# Substitutions in a minibinder against a tyrosine phosphatase domain protein

The target is a tyrosine specific protein phosphatases domain-containing protein from Pentapetalae, possibly a single domain of it.

Target sequence: MRTPARDFDPDSLRNILPKAVSSLEWAIAEGKGRVYVHCTAGLGRAPAVAIAYMFWFCGMNLNTAFEALTSKRPCGPNKRAIRGATYDLAKNDPWKEPFENLPEHAFEGVADWERKLIQDRVHSLRGT

Starting minibinder: HLSKEELFAQEIEEVLRELGLEHDKLYVIFEGEGLYVAVAESRHASRIARALRKRGVVAIDVN

Predicted complex (target, then binder):
């Protein structure tokens, strides 16, 4: 946690995921696949970032990416935060139904056009 | 005959041993499209990342 203000934001992970995944994408290119993604113990951020990367860039749906990571070591990253970030990146219209009003499994998968939009938007966050 | 994944895992374990942190958990190294990403949660993250950078590993902090 960087600041005390984030203690009062229940969607803090959802908000940081796009930029964090952008950093991971950059690091993977820079490190030629030898990358160490880390966070403070108990935050669940590093697992969530890795899962979101597999979901958005590796052709997996959320549950497939979740199983790929958690089958190797048990962890409980926040799927709702990942779904929320996916919704935020795929949103084309600011007046559309808010994420919290969507069904429980919304954005566990995305259409091909949504995935490309997500990838483009994550790429645009480099250096920010 | 260790795979690239096994060599990376061994390298990380060596760093943890050097730092006296061999009980810290690494969550996974995952492989997809030729990448080996170690995912970890640690209160010693800065020390581990610094040591791994000396070995040419790119380390990112997602706090």
């Amino acid at each position: 946690m960087r600041t005390p203000a984030r203690d009062f934001d229940p969607d803090s992970l959802r908000n940081i995921l796009p930029k964090a995944v952008s950093s991971l994408e950059w690091a993977i290119a820079e490190g030629k696949g030898r990358v160490y993604v880390h966070c403070t113990a108990g935050l669940g951020r590093a697992p969530a970032v890795a899962i979101a990367y597999m979901f958005w860039f590796c052709g997996m749906n959320l549950n497939t990416a979740f199983e790929a990571l958690t089958s190797k070591r048990p962890c409980g990253p926040n799927k709702r935060a990942i779904r929320g970030a996916t919704y935020d990146l795929a949103k084309n219209d600011p007046w559309k139904e808010p994420f919290e009003n969507l069904p429980e499994h919304a954005f566990e998968g995305v259409a091909d056009w949504e995935r490309k939009l997500i990838q483009d938007r994550v790429h645009s966050l480099r250096g920010t | 005959h260790l795979s690239k994944e096994e060599l990376f895992a061994q390298e990380i374990e060596e760093v943890l041993r050097e730092l006296g942190l061999e009980h810290d958990k690494l969550y996974v190294i995952f492989e997809g499209e030729g990448l080996y990403v170690a995912v970890a949660e640690s209160r010693h993250a800065s020390r581990i990342a610094r040591a791994l950078r000396k070995r040419g590993v790119v380390a990112i902090d997602v706090n």

All structures here are predicted, and every outcome rests on a calculated assessment of the interface, not on measured binding.

(1) With valine in place of binder Ile29, the design is favored by the calculation over the starting sequence. Isoleucine, in the first strand, only grazes target Lys72, whereas valine hydrogen-bonds to it through the backbone. Binder Lys25 and Glu41 also gain hydrogen bonds, to target Arg73 and Leu43 respectively. The smaller side chain may let the strand settle closer. This design becomes the template, the running best on which further substitutions are made and judged.

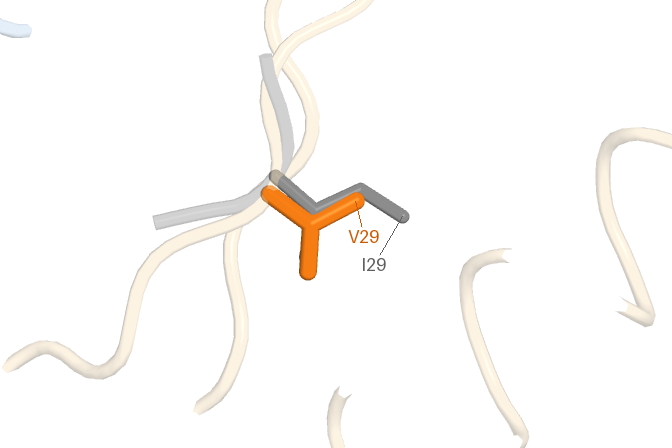
Valine in place of binder Ile29, with the old side chain gray and the new one orange; target residues, blue in close-ups, are too distant to appear here. The close-ups each come from a single predicted structure, whose polar contacts are dashed; only those that persist from model to model count as bonds in the text.

(2) Threonine in place of binder Leu35 is favored as well. This second-strand residue still rests against target Ile28 and Gly33, and now hydrogen-bonds to the Gly33 backbone. A small hydroxyl-bearing side chain plausibly suits a spot where a nonpolar residue adjoins loop backbone. Although binder Glu41 loses its bond to target Leu43, Thr35 is carried forward.

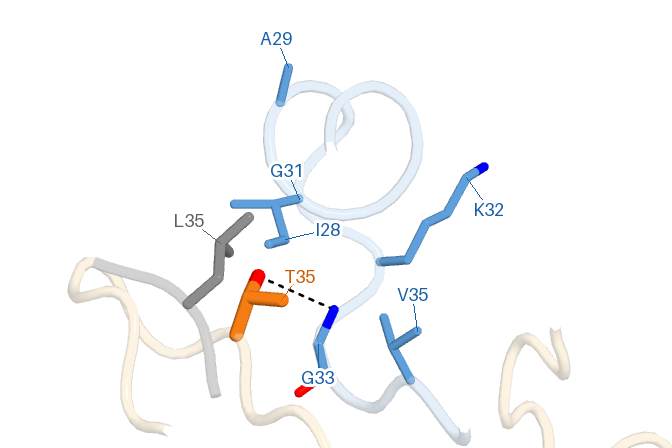
Threonine in place of binder Leu35, near target Ile28, Lys32 and Gly33.

(3) Tryptophan in place of binder Phe8, together with tyrosine in place of Glu31, is disfavored. In the first helix, phenylalanine lies against target Arg34 and Val35, but tryptophan keeps only Arg34. In the first strand, glutamate touches target Ile28 and Tyr53; tyrosine trades Ile28 for Met54 and hydrogen-bonds to the Ala50 backbone. Binder Thr35 also loses its hold on target Gly33. Neither substitution can be blamed alone, and neither is kept.

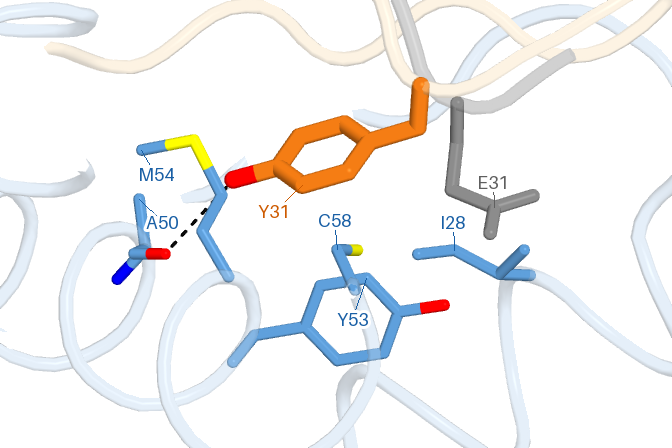
Tyrosine in place of binder Glu31, among target Ile28, Ala50, Tyr53 and Met54.

(4) Valine in place of binder Glu31, as the sole substitution, is also disfavored by the calculation. The shorter side chain reaches target Tyr53 but no longer Ile28, and the bond from binder Thr35 to target Gly33 again disappears. New packing elsewhere does not compensate, which suggests that glutamate's charge or flexible reach is useful here.

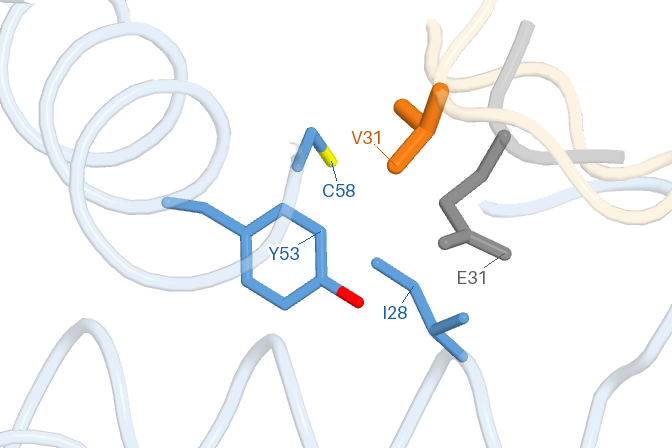
Valine in place of binder Glu31, with target Ile28, Tyr53 and Cys58.

(5) When isoleucine stands in place of binder Val37, the calculation strongly disfavors the design. Valine, in the second strand, nestles against target Leu24 and Ile28. Isoleucine meets target Ala20, Ser23, Leu24 and Val37, with the whole binder docked differently. This hydrophobic site may be too tight to accept an extra methylene group in the original arrangement.

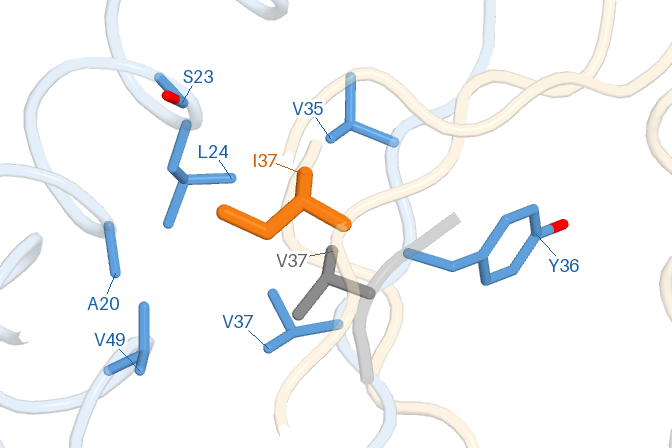
Isoleucine in place of binder Val37, with the old binder laid onto the new pose beside target Ala20, Ser23, Leu24 and Val37.

(6) A design with arginine in place of binder Glu11 and phenylalanine in place of Tyr27 is strongly disfavored. In the template, Glu11 of the first helix forms a salt bridge with target Arg34, while Tyr27 of the first strand leans on target Leu69 and Arg73. Neither replacement holds a stable contact, and the binder shifts position. Repulsion between the arginines is a reasonable suspect, but its effect cannot be separated from the loss of the tyrosine hydroxyl.

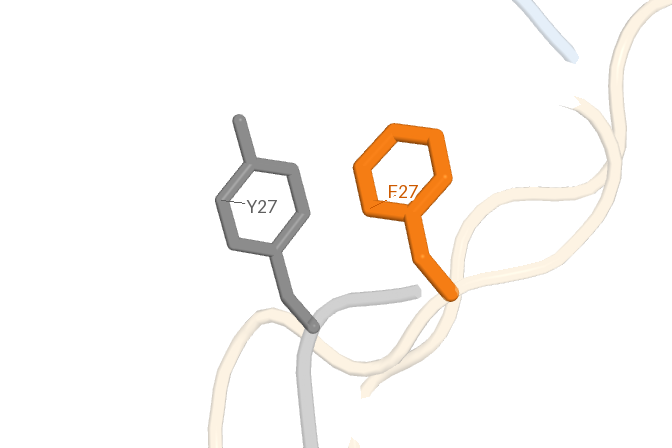
Phenylalanine in place of binder Tyr27, with the old binder laid onto the new pose and no target residue near enough to draw.

(7) Isoleucine in place of binder Ala40 is disfavored by a wide margin. Both residues, in the second strand, touch target Tyr36 and pair with the backbone of target Val37 and Cys39. The contacts do not explain the result, though a bulky branched side chain might strain this closely paired segment.

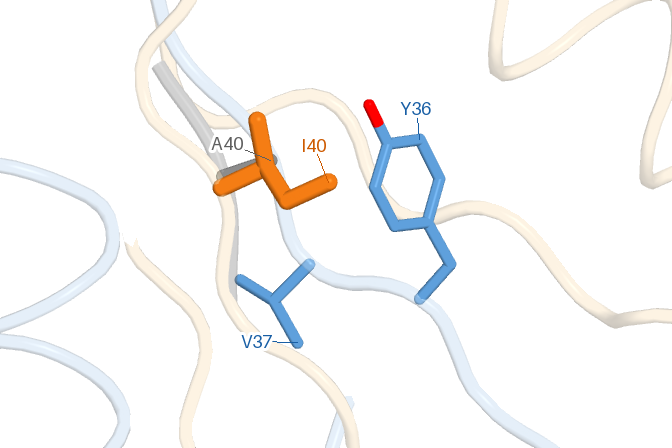
Isoleucine in place of binder Ala40, beside target Tyr36 and Val37.

(8) Aspartate in place of binder Glu11 is combined with leucine in place of Glu31, and the calculation disfavors the pair. Aspartate preserves the salt bridge to target Arg34, while leucine keeps target Tyr53 and exchanges Ile28 for Met54. Binder Thr35 and Arg55 lose their hydrogen bonds to target Gly33 and Arg34. The cause is not isolated, but tyrosine, valine and leucine at binder position 31 all remove both a negative charge and the Ile28 contact.

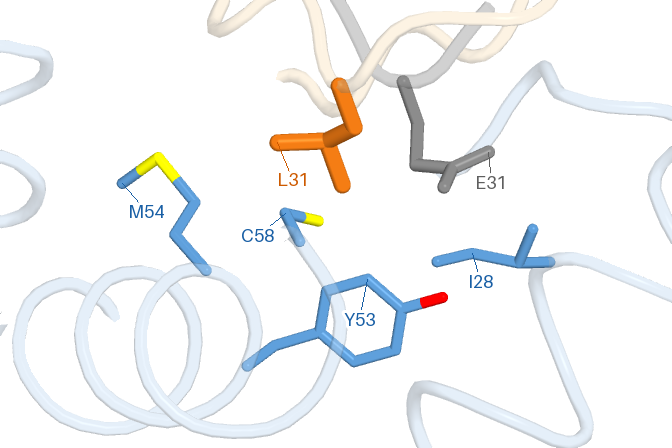
Leucine in place of binder Glu31, with target Ile28, Tyr53 and Met54.

(9) With glutamate in place of binder Gly56, the design is disfavored. Either residue merely brushes target Arg34 from the loop before the third strand, so direct contacts offer little explanation. Binder Phe8 parts from target Val35, and binder Val58 moves from target Lys32 toward Ala27 and Gly31. Glycine may permit a turn that glutamate adopts less easily.

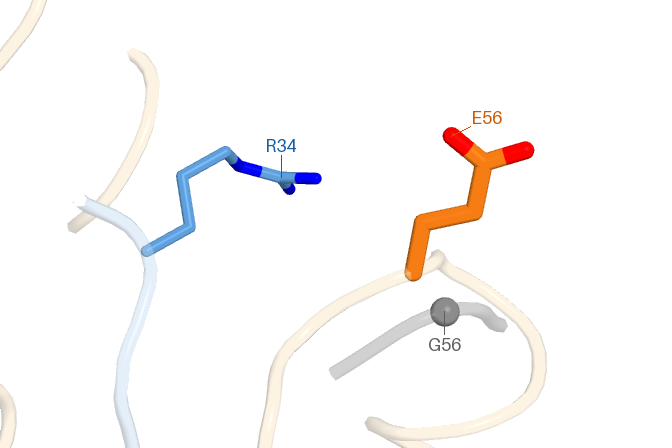
Glutamate in place of binder Gly56, near target Arg34.

(10) Glycine in place of binder Leu26 is favored by the calculation and enters the template. Leucine, in the loop before the first strand, has only a glancing contact with target Arg73, and glycine has no lasting contact at all. Binder Ala49 regains packing against target Tyr36, but that also happens in disfavored designs. The contacts leave the gain unexplained; greater freedom in the loop is one possibility.

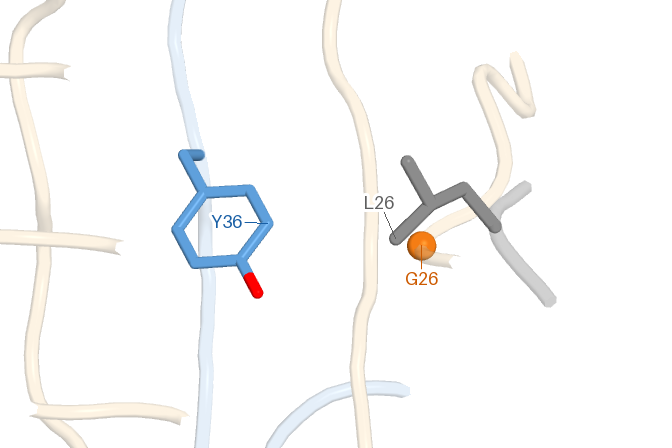
Glycine in place of binder Leu26, shown with target Tyr36.

(11) Glutamate in place of binder Val28 is neither favored nor disfavored. The longer side chain turns a marginal contact between the first strand and target Lys72 into fuller packing, yet no salt bridge appears despite the opposite charges. The template keeps valine.

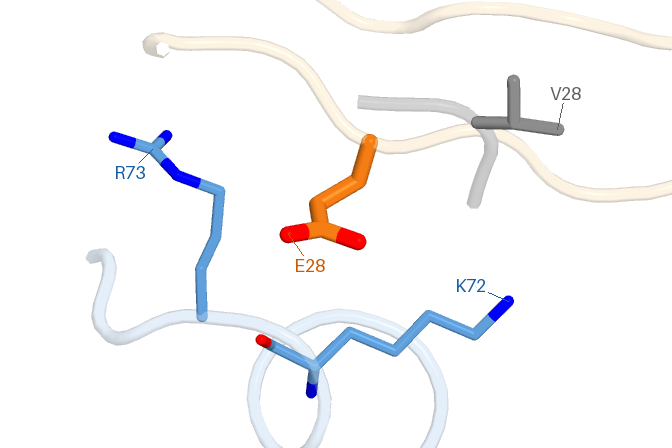
Glutamate in place of binder Val28, beside target Lys72 and Arg73.

(12) Isoleucine in place of binder Gly32 and proline in place of binder Tyr36 together give a design that the calculation favors. Where glycine hardly reaches target Ile28, isoleucine extends from the first strand to pack against Ile28 and Tyr53, and neighboring binder Glu33 gains a hydrogen bond to Tyr53. In the second strand, proline, lacking an amide hydrogen, gives up the backbone bond to target Gly33, but keeps that to Val35 and rests on Arg34. Binder Phe30 moves from target Ala50 and Met54 to Leu69 and Lys72. The bond from binder Thr35 to target Gly33 is lost, so it is evidently dispensable here. Added hydrophobic burial may account for the gain, although neither substitution is tested alone. Both join the template.

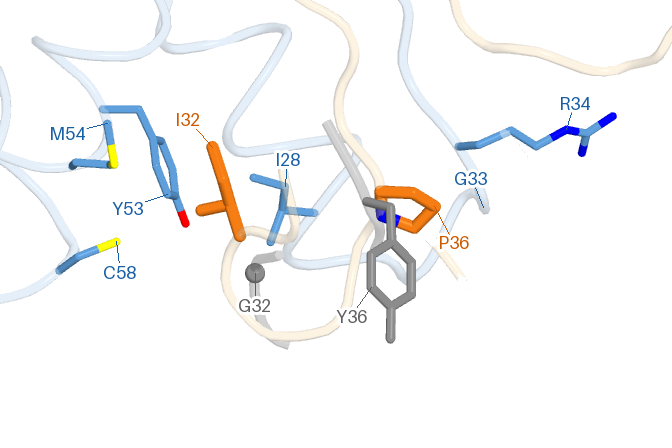
Isoleucine in place of binder Gly32 and proline in place of binder Tyr36, with target Ile28, Gly33, Arg34 and Tyr53.

(13) Serine in place of binder Pro36 leaves the calculated outcome about the same. The backbone bond to target Gly33 returns and that to Val35 persists, while packing on Arg34 is lost. These effects may roughly cancel, and proline stays.

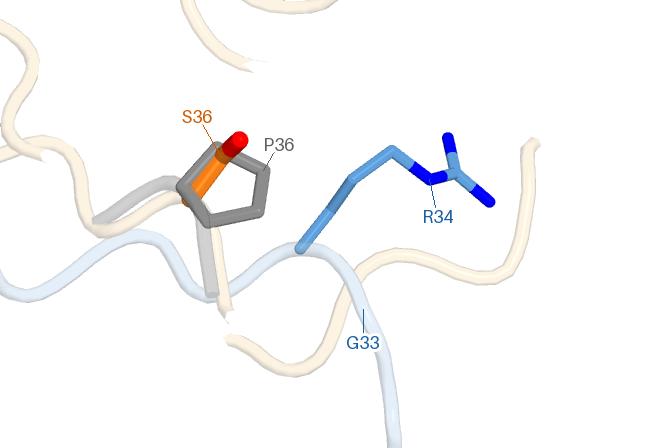
Serine in place of binder Pro36, near target Gly33 and Arg34.

(14) With aspartate in place of binder Phe30, the calculation shows no clear preference. Aromatic packing against target Leu69 and Lys72 gives way to a salt bridge with Lys72. Lysine offers both a nonpolar stem and a charged tip, which may be why either residue serves at this first-strand position. Phenylalanine is retained.

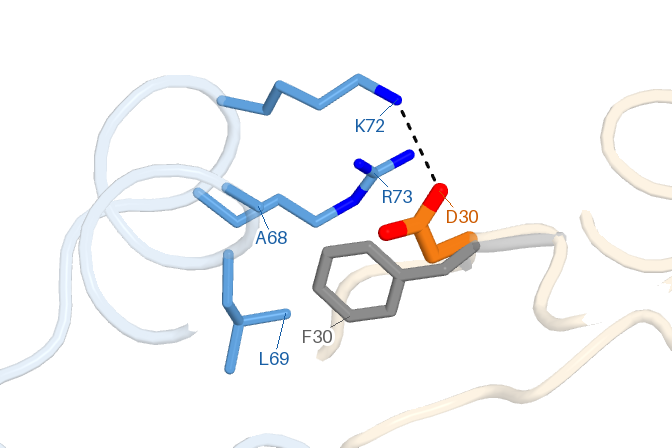
Aspartate in place of binder Phe30, with target Leu69, Lys72 and Arg73.

(15) Alanine in place of binder Val58 comes out about level with the template and is not adopted. Side-chain contacts with target Trp26 and Val35 vanish, but backbone bonds to target Arg34 and Tyr36 remain. This third-strand position appears to contribute mainly through its backbone.

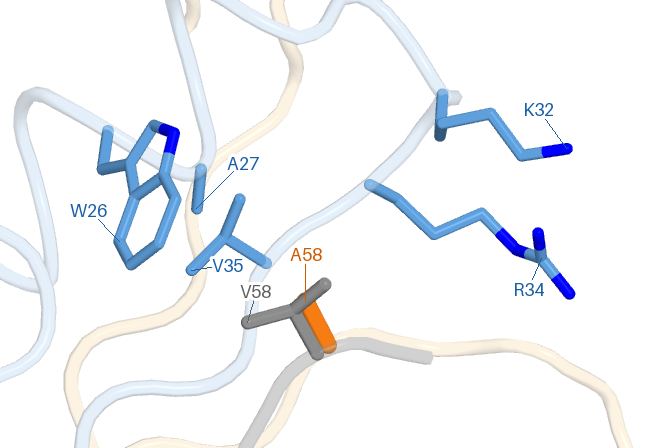
Alanine in place of binder Val58, among target Trp26, Arg34 and Val35.

(16) Tyrosine in place of binder Val37 is disfavored by the calculation. In the current template valine touches target Leu24 and Val35, whereas tyrosine keeps only Val35. Nearby, binder Ile32 loses target Ile28, and binder Glu33 loses target Tyr53. As with isoleucine at position 37, a larger side chain seems to disturb a snug fit.

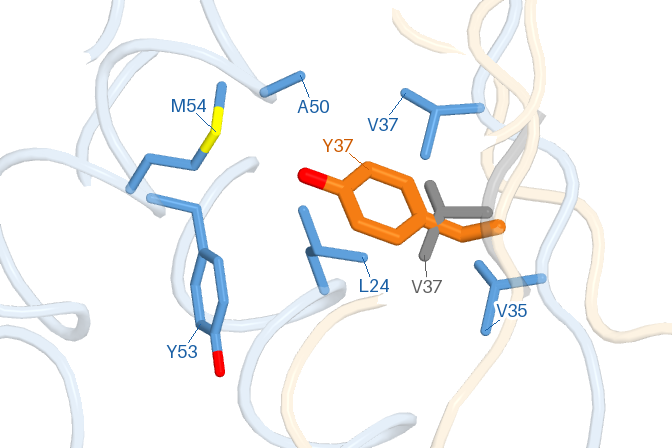
Tyrosine in place of binder Val37, with target Leu24, Val35, Tyr53 and Met54.

(17) Pairing tyrosine in place of binder Val37 with valine in place of Ala38 likewise gives a disfavored design. Valine reproduces alanine's backbone bonds to target Val35 and Val37 and its contact with target Tyr36. The new tyrosine again misses target Leu24, and binder Glu33 separates from target Tyr53 and Cys58. The neighboring substitution thus does not rescue tyrosine, and the template stands.

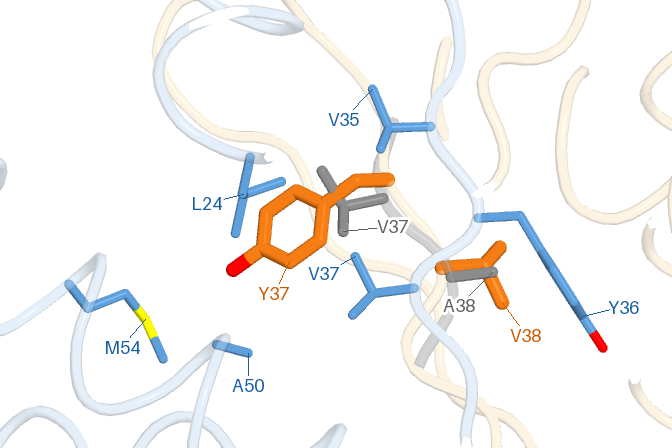
Tyrosine in place of binder Val37 and valine in place of Ala38, near target Leu24, Val35, Tyr36 and Val37.

The best design overall is design 12, which carries Gly26, Val29, Ile32, Thr35 and Pro36. The calculation favors it strongly over the starting sequence, and its interface is predicted with confidence.

Final sequence: HLSKEELFAQEIEEVLRELGLEHDKGYVVFEIEGTPVAVAESRHASRIARALRKRGVVAIDVN

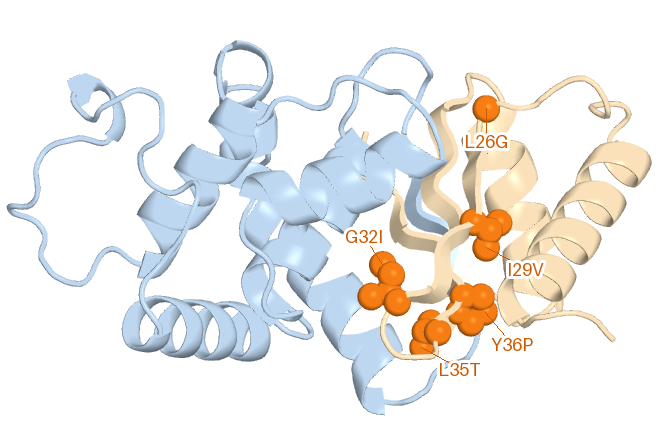
The whole final complex, with the target pale blue, the binder pale orange and the side chains that differ from the start as orange spheres.

Against this target, the predictions favor a binder whose second and third strands pair, backbone to backbone, with the target strand from Arg34 to Cys39. Binder positions 36, 38, 40, 42, 58, 60 and 62 carry that pairing; position 36 accepts proline or serine, and position 58 valine or alanine. Binder Val39, Ile48, Leu52, Ile60 and Val62 add nonpolar packing, though no design varies them. Small side chains are preferred at binder Val37 and Ala40, where added bulk is disfavored, sometimes heavily.

Around this core, the favored designs keep binder Phe8 and an acidic Glu11 against target Arg34, and glutamate at binder position 31. The predictions also favor glycine at 26, valine at 29, threonine at 35, and a hydrophobic isoleucine at 32 in company with proline at 36. Position 30 can meet target Lys72 with either an aromatic or an acidic side chain. The substitutions to avoid are larger residues at 37 and 40, uncharged replacements at 31, glutamate at 56 and, on the evidence of a paired substitution only, a positive charge facing target Arg34.